# Nanobody variants against an actinomycete acyl carrier protein

Target, acyl carrier protein from Actinomycetes (possibly one domain of it): MSVPVRPQHEAHLEVTVSIPDIDVPLRDDIRAVVADILEIDAADIGWTTGFRGEHGADSLTAIEILSALERRFGITIDQDLLSTMTDLSNTYAVIVEAVGKR

Starting nanobody, numbered sequentially along the chain: QVQLQESGGGLVQAGGSLRLSCAVSGIIIRNGNMYWYRQAPGKQRELVAIITERGLTSYADSAKGRFTISRDNTKNTVYLQMDNLKPEDTAVYYCNARHRGRRYWGQGTQVTVSS

Structure prediction before any mutation:
Amino acid sequence: MSVPVRPQHEAHLEVTVSIPDIDVPLRDDIRAVVADILEIDAADIGWTTGFRGEHGADSLTAIEILSALERRFGITIDQDLLSTMTDLSNTYAVIVEAVGKR
Amino acid sequence: QVQLQESGGGLVQAGGSLRLSCAVSGIIIRNGNMYWYRQAPGKQRELVAIITERGLTSYADSAKGRFTISRDNTKNTVYLQMDNLKPEDTAVYYCNARHRGRRYWGQGTQVTVSS
Repeated sequence: MSVPVRPQHEAHLEVTVSIPDIDVPLRDDIRAVVADILEIDAADIGWTTGFRGEHGADSLTAIEILSALERRFGITIDQDLLSTMTDLSNTYAVIVEAVGKR
Repeated sequence: QVQLQESGGGLVQAGGSLRLSCAVSGIIIRNGNMYWYRQAPGKQRELVAIITERGLTSYADSAKGRFTISRDNTKNTVYLQMDNLKPEDTAVYYCNARHRGRRYWGQGTQVTVSS
């Protein structure tokens, strides 16, 4: 398990910061909720595909996504985090943190 | 069973105000999101305002600063206060509820804004 010295670009494993422990069922559940609100196929939502830029979400859609996630997971999401919930990856991070605090 | 009844529409001069009400029976509005939509003649129905289960609100750009959605859970009623009305606000306004994955619609109330 120990790994020898790594290239400096293992900083792209900052990516990794999240990769080894991604809860795939949770991610997929979040994706399904978002896809339902956006009225698109869940398969069309990439990990970093912007909801507003690439899927046409607006502020009404964003608050609806937040509300749906709160209900699905039994959590409260700080409204100030709404602006950070711009894609599936950022949304996943928000949900993981909120679920951990309940 | 589930019924949504809008009221409060009518004819008003530009710059005026109206308050729409939507009385709901058959579901408890506290437990879901409530919406106001509108549809002008020849146009697609558009979402104007949402109030979430825990009371967060959001508005279409055309309504921001002029419209306020609210609710009274004790009367099972949702409201839309519309101020500084413009002729382009002329439409049939619909109340909508989302409950257990279903959407329920009222019959609508006509709002006509004369210049």

All structures and binding effects here are computational predictions, not experimental measurements.

## Mutant 1

The CDR2 swap p.Leu56Met is predicted to impair binding. Binder Leu56 packs against target Ile63 and Gln79. Methionine keeps both and reaches target Leu66, while binder Thr52 meets target Ile63. The added contacts do not explain the decline, though methionine's flexibility may carry a cost.

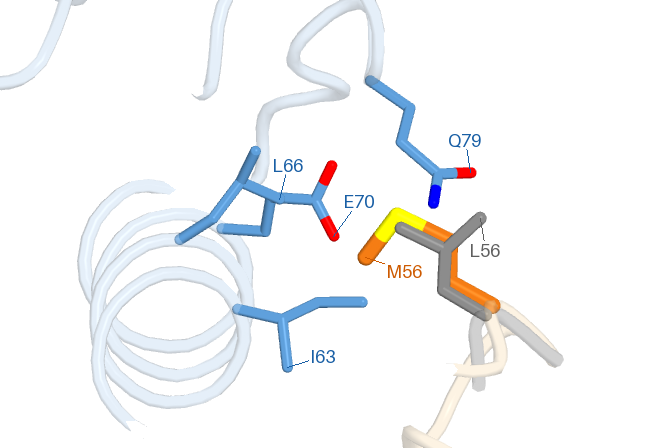
Binder p.Leu56Met with target Ile63, Leu66, Glu70 and Gln79; in close-ups, old side chains are gray, new ones orange and target residues blue. In every panel, a dashed line is a polar contact in that particular model; the text follows the consensus of the predictions, so the two can differ.

## Mutant 2

With p.Asn33Leu, p.Glu53Pro and p.Arg100Gly, predicted affinity falls. In CDR1, Asn33 hydrogen-bonds to target Ser67, which leucine's side chain cannot do. In CDR2, proline removes Glu53's salt bridge to target Arg71. CDR3 position 100 makes no stable contact either way. The polar losses probably outweigh new packing on target Leu60 and Ile63.

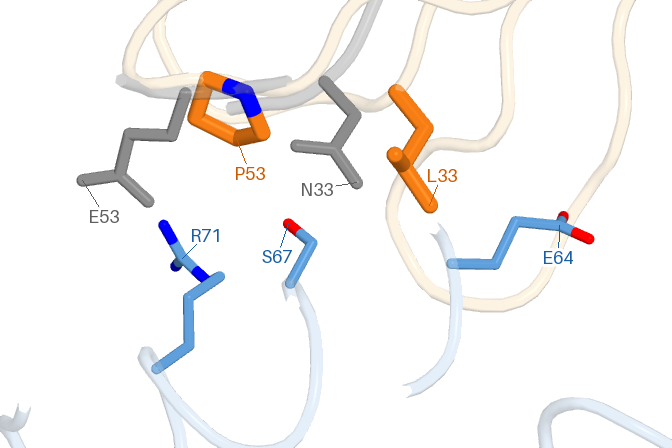
Binder p.Asn33Leu and p.Glu53Pro with target Glu64, Ser67 and Arg71.

## Mutant 3

Combining p.Leu56Met with p.Ser58Gly leaves predicted binding essentially unchanged. Met56 again adds target Leu66, while glycine gives up most of Ser58's CDR2 packing against target Leu60 and Ile63. Comparison with mutant 1 suggests that glycine offsets methionine's cost, perhaps by loosening the backbone.

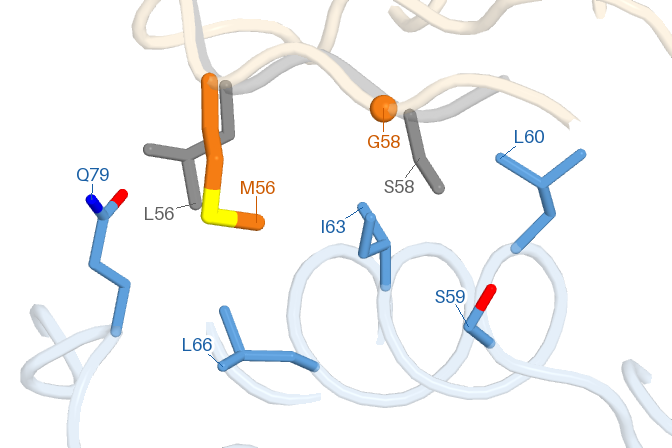
Binder p.Leu56Met and p.Ser58Gly with target Ser59, Leu60, Ile63, Leu66 and Gln79.

## Mutant 4

Predicted binding is far weaker with p.Asn31Tyr, p.Leu56His and p.Tyr59Phe. Originally, CDR1 Asn31 makes a backbone hydrogen bond to target Arg71, Leu56 rests on target Ile63 and Gln79, and CDR2 Tyr59 grazes the surface. Polar histidine may suit Ile63 poorly, but the mutant cannot be placed reliably and no swap can be singled out.

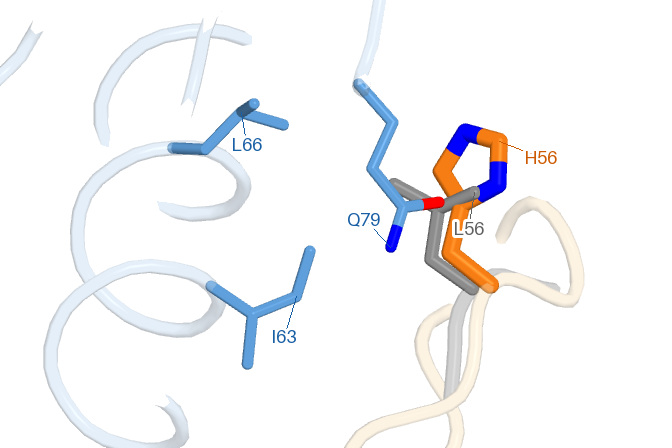
Binder p.Leu56His with target Ile63, Leu66 and Gln79.

## Mutant 5

Alone, p.Glu53Pro is computed to be unfavorable. The salt bridge to target Arg71 disappears, and proline only brushes target Ser67. Binder Thr52 gains target Ile63, but binder Ser58 loses target Leu60. Removing the arginine's charge partner is the likely cost.

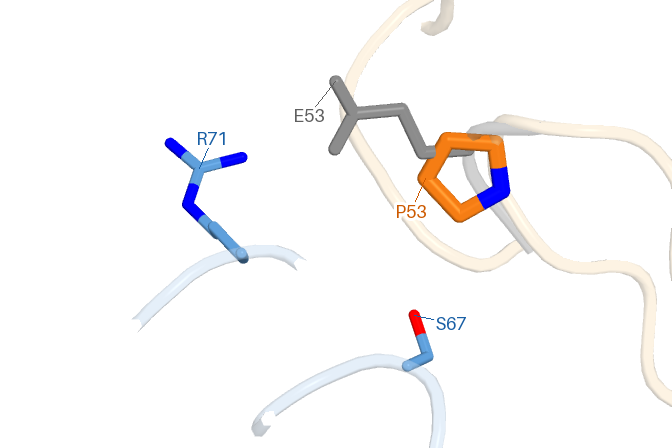
Binder p.Glu53Pro with target Ser67 and Arg71.

## Mutant 6

The pair p.Ser58Asp and p.Arg98Lys is predicted to be roughly neutral. Aspartate preserves serine's packing on target Leu60 and Ile63, and binder Thr52 gains contact with the latter. In CDR3, lysine loses Arg98's salt bridges to target Asp36 and Glu64. Either those bridges contribute little here or the other changes compensate.

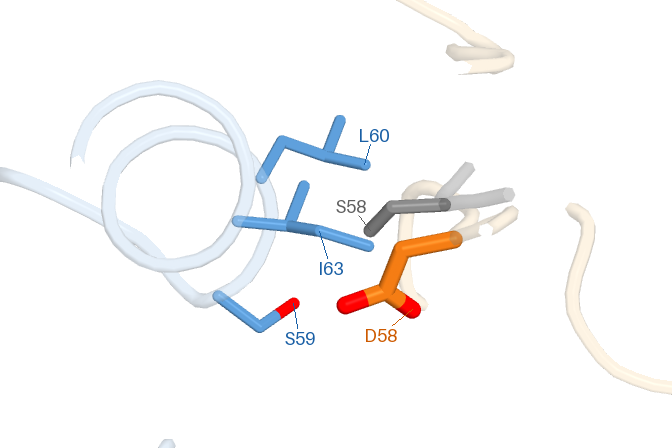
Binder p.Ser58Asp with target Ser59, Leu60 and Ile63.

## Mutant 7

Predicted affinity rises with p.Tyr35Met, p.Leu56Met and p.Ser58Gly, and all three enter the working design. CDR1 Tyr35 packs against and hydrogen-bonds to target Glu64, whereas methionine makes only glancing contact. Met56 trades target Ile63 for Leu66, Gly58 makes little contact, and binder Arg98 gains packing on target Ile37. Binder Arg100 approaches the similarly charged target Arg71.

Only p.Tyr35Met separates this mutant from mutant 3, so it accounts for the gain in this background. Removing the bulky ring may let neighboring residues settle better.

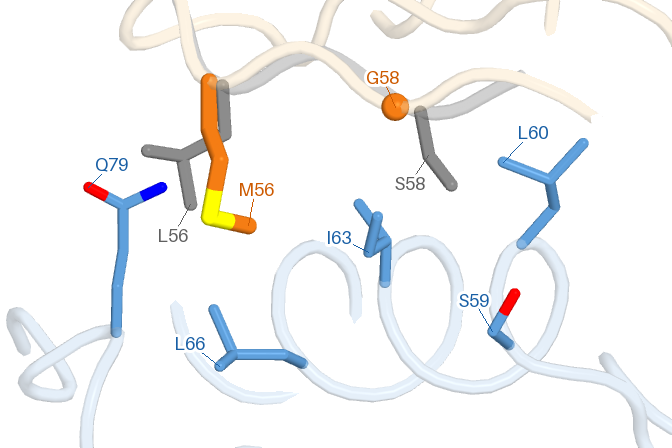
Binder p.Leu56Met and p.Ser58Gly with target Ser59, Leu60, Ile63, Leu66 and Gln79.

## Mutant 8

Together, p.Asn33Ser, p.Arg54His and p.Gly58Arg are predicted to impair binding severely, leaving no dependable model of the complex. In the working design, Asn33 bonds to target Ser67, and CDR2 Arg54 forms a salt bridge with target Glu70, packs on Thr76 and hydrogen-bonds to the Ile77 backbone. Shorter, mostly uncharged histidine is unlikely to replace arginine, although a lost bond at 33 or crowding at 58 could also contribute.

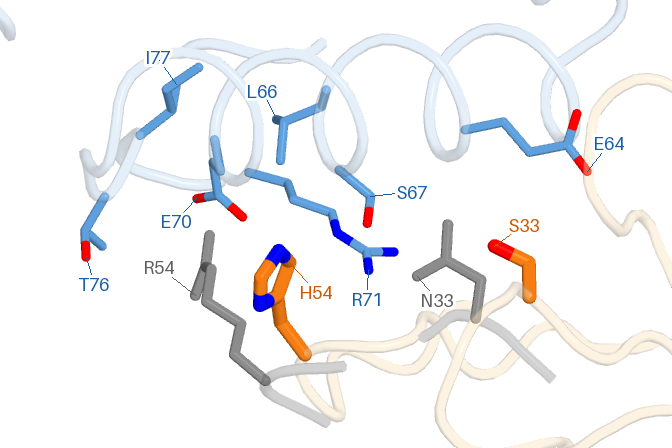
Binder p.Arg54His and p.Asn33Ser with target Glu64, Leu66, Ser67, Glu70, Arg71, Thr76 and Ile77.

## Mutant 9

For p.Asn31Val, predicted binding is weaker. The backbone hydrogen bond to target Arg71 is lost, and valine finds no lasting contact. Its branched side chain may reshape CDR1, since binder Arg30 replaces Arg100 as the positive charge near that target arginine.

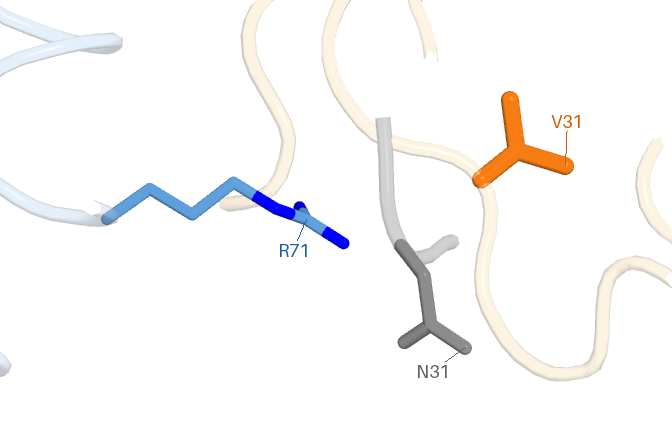
Binder p.Asn31Val with target Arg71.

## Mutant 10

Predicted affinity falls sharply with p.Asn33Ala, p.Glu53Arg and p.Thr57Gly. Alanine lacks the group that bonds to target Ser67, and arginine puts a like charge where Glu53 pairs with target Arg71. CDR2 Thr57 only skims target Ile63 beforehand. Repulsion is plausible, but the mutant's placement is too uncertain to assign a cause.

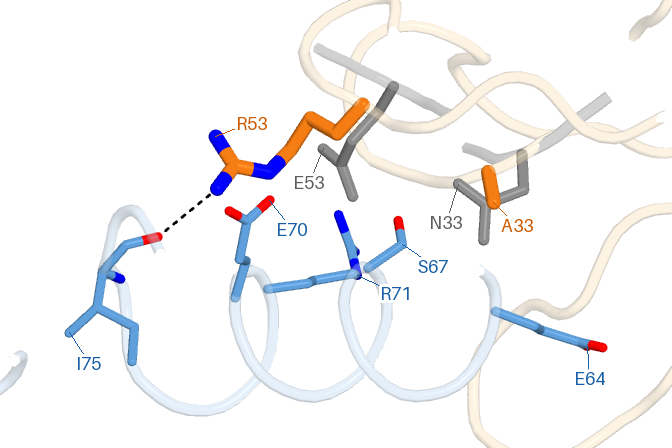
Binder p.Glu53Arg and p.Asn33Ala with target Glu64, Ser67, Glu70, Arg71 and Ile75.

## Mutant 11

The swap p.Tyr59Ile is predicted to improve binding and joins the working design. Both side chains merely graze target Leu60, but binder Met35 now packs on target Glu64, and binder Ile50 on target Leu60. The benefit appears indirect, possibly because strand-favoring isoleucine adjusts the edge of CDR2.

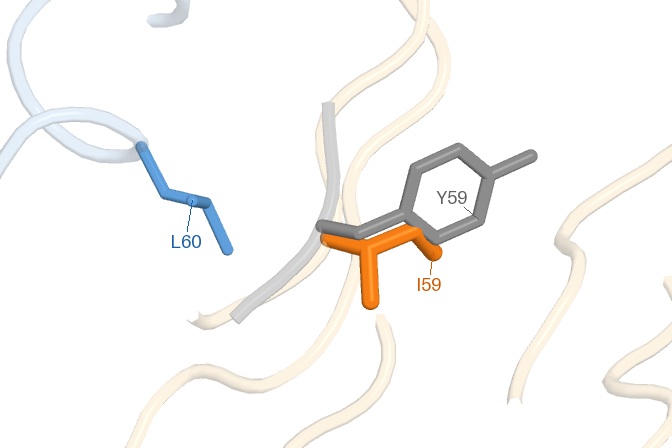
Binder p.Tyr59Ile with target Leu60.

## Mutant 12

The combination of p.Glu53Pro and p.His99Tyr is computed to be unfavorable. Proline replaces the salt bridge to target Arg71 with packing, and binder Arg54 gains packing on target Thr76. Neither residue at CDR3 position 99 engages the target consistently. The new packing apparently does not repay the lost charge pair.

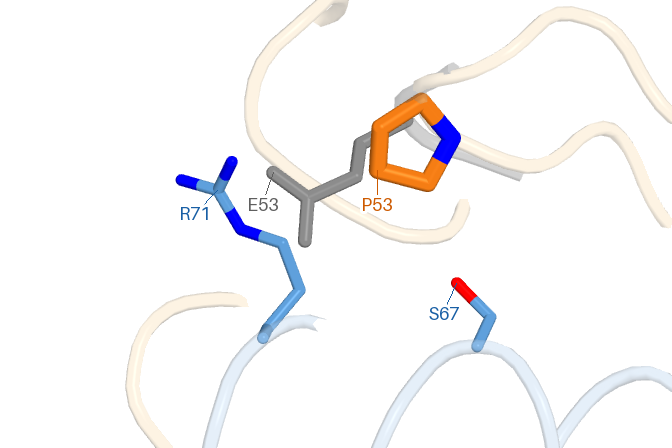
Binder p.Glu53Pro with target Ser67 and Arg71.

## Mutant 13

Predicted binding is weaker when p.Glu53Pro is made alone in the working design. As in mutant 5, the bridge to target Arg71 gives way to marginal contact with Ser67. Binder Arg54 also stops packing on target Glu70, so proline may disturb its neighbor.

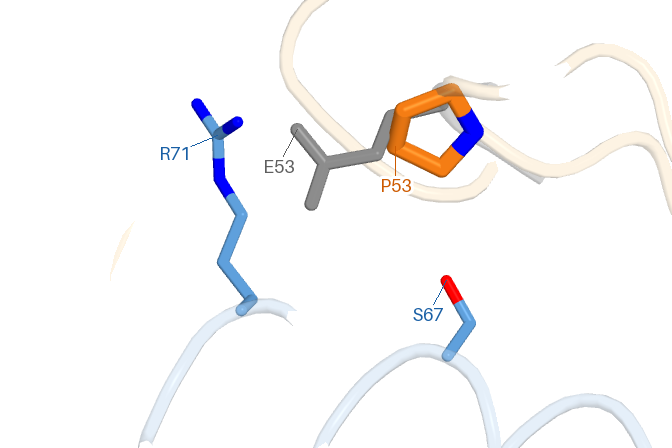
Binder p.Glu53Pro with target Ser67 and Arg71.

## Mutant 14

With p.Asn33Asp and p.Glu53Pro, predicted binding is stronger, and both swaps pass into the working design. Asp33 keeps the hydrogen bond to target Ser67, and Pro53 packs on target Arg71 in place of the salt bridge. Binder Arg54 gains target Thr76, while CDR3 Arg103 loses a bridge to target Glu39.

Comparison with mutant 13 attributes the rescue to aspartate. It may accept a stronger hydrogen bond and restore negative charge near target Arg71, although it forms no salt bridge. Whether proline itself helps is untested.

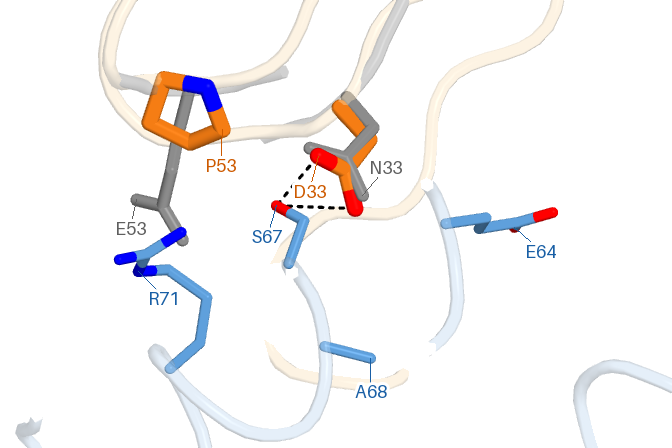
Binder p.Asn33Asp and p.Glu53Pro with target Glu64, Ser67, Ala68 and Arg71.

## Mutant 15

Predicted affinity holds about steady with p.Ile28Leu and p.Arg102Val. These positions, in CDR1 and CDR3 respectively, have no persistent target contact before or after, which probably explains why even removing a charge is tolerated.

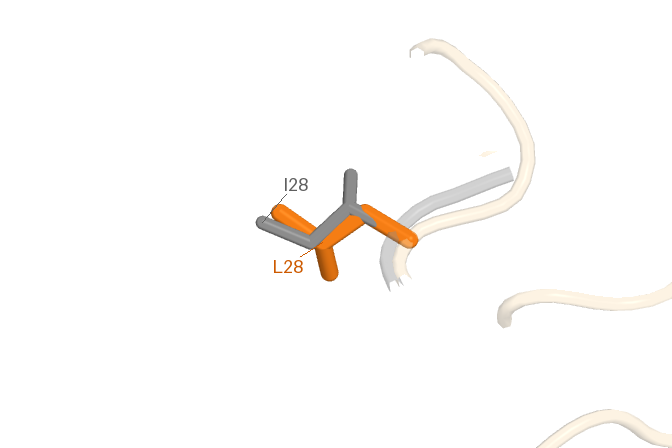
Binder p.Ile28Leu, with no target residue near enough to draw.

## Mutant 16

The swaps p.Pro53Phe, p.Arg98Gln and p.Arg103Lys are predicted to impair binding. Phenylalanine extends the packing on target Arg71 to Glu70. Neutral glutamine loses Arg98's salt bridge to target Asp36 and its packing on Ile37. Lys103 abandons target Glu64 for Glu39 and the Asp36 backbone. Disruption of the CDR3 charge pairs is a plausible cause, though the swaps are not separated.

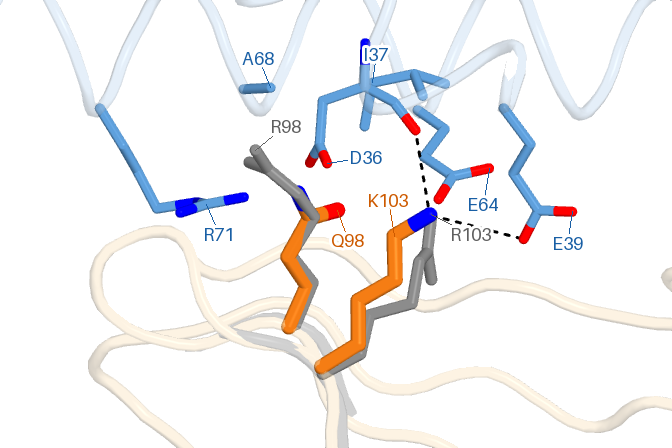
Binder p.Arg98Gln and p.Arg103Lys with target Asp36, Ile37, Glu39, Glu64, Ala68 and Arg71.

## Mutant 17

The CDR1 pair p.Ile28Leu and p.Ile29Val is computed to make little difference to binding. Both swaps preserve hydrophobic character at positions that make no regular contact with the target.

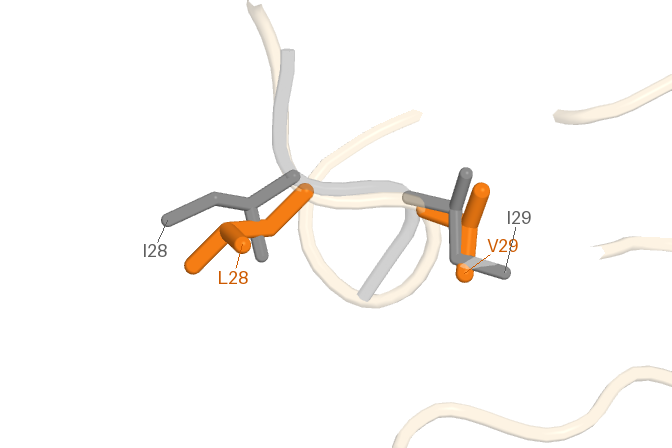
Binder p.Ile28Leu and p.Ile29Val, with no target residue within drawing range.

## Mutant 18

Predicted affinity falls steeply with p.Asp33Gly, p.Arg98Lys and p.Arg103Pro. Glycine loses the hydrogen bond to target Ser67. Lys98 retains the bridge to target Asp36 but not the packing on Ile37, and Pro103 forfeits the bridge to target Glu64. Binder Pro53 also leaves target Arg71. Simultaneous losses across the loops probably explain the size of the drop.

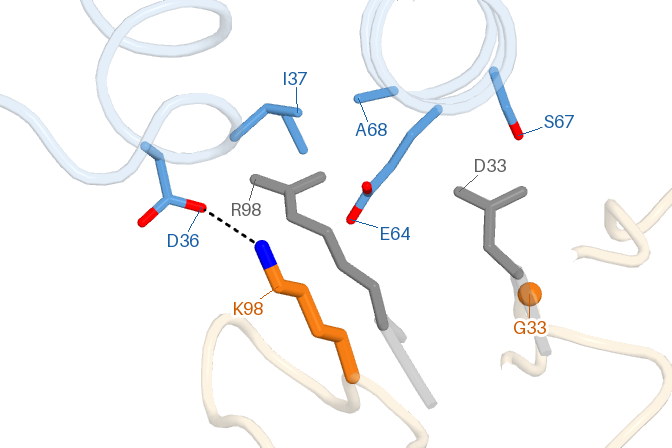
Binder p.Arg98Lys and p.Asp33Gly with target Asp36, Ile37, Glu64, Ser67 and Ala68.

## Final design and target preferences

Mutant 14 is the best design overall, carrying p.Asn33Asp, p.Tyr35Met, p.Glu53Pro, p.Leu56Met, p.Ser58Gly and p.Tyr59Ile. Its interface is modelled with confidence, and its predicted binding is far stronger than the starting nanobody's.

Final sequence: QVQLQESGGGLVQAGGSLRLSCAVSGIIIRNGDMMWYRQAPGKQRELVAIITPRGMTGIADSAKGRFTISRDNTKNTVYLQMDNLKPEDTAVYYCNARHRGRRYWGQGTQVTVSS

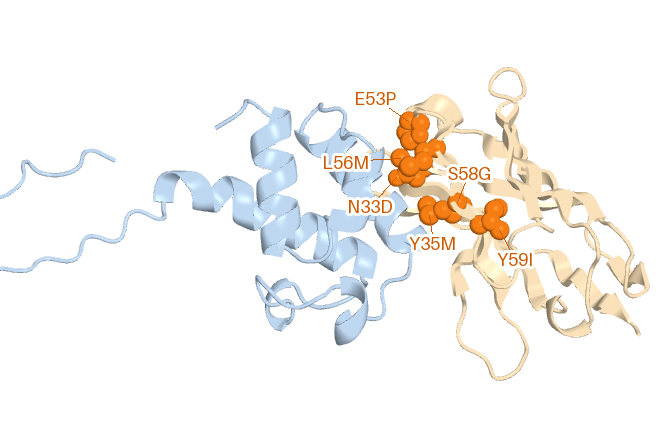
The final complex, with the target pale blue, the binder pale orange and side chains that differ from the start as orange spheres.

The predictions favor nonpolar packing along the target helix that bears Leu60, Ile63 and Glu64. Binder Leu47, Ile50, Met35 and Met56 provide it, with Met56 also reaching target Gln79. Methionine is preferred to tyrosine at binder position 35 when Met56 and Gly58 are present, and isoleucine is preferred to tyrosine at 59. Target Ser67 is best served by a hydrogen-bond acceptor at binder position 33, especially aspartate, with binder Thr52 packing alongside.

The target's acidic residues are matched by binder arginines: Arg54 with Glu70, Arg98 with Asp36, Arg103 with Glu64 and framework Arg45 with Glu39. Arg54 also grips the target loop at Thr76 and Ile77. Support for retaining these arginines comes from modelled contacts and combined swaps, and Arg45 is never varied.

Near target Arg71, the predictions favor Asn31 and an acidic binder residue, either Glu53 or Asp33. They argue against Pro53 without Asp33, valine at 31, and combinations that strip the hydrogen bond at 33 or put arginine at 53. Binder positions 28, 29 and 102 appear tolerant of the swaps tried.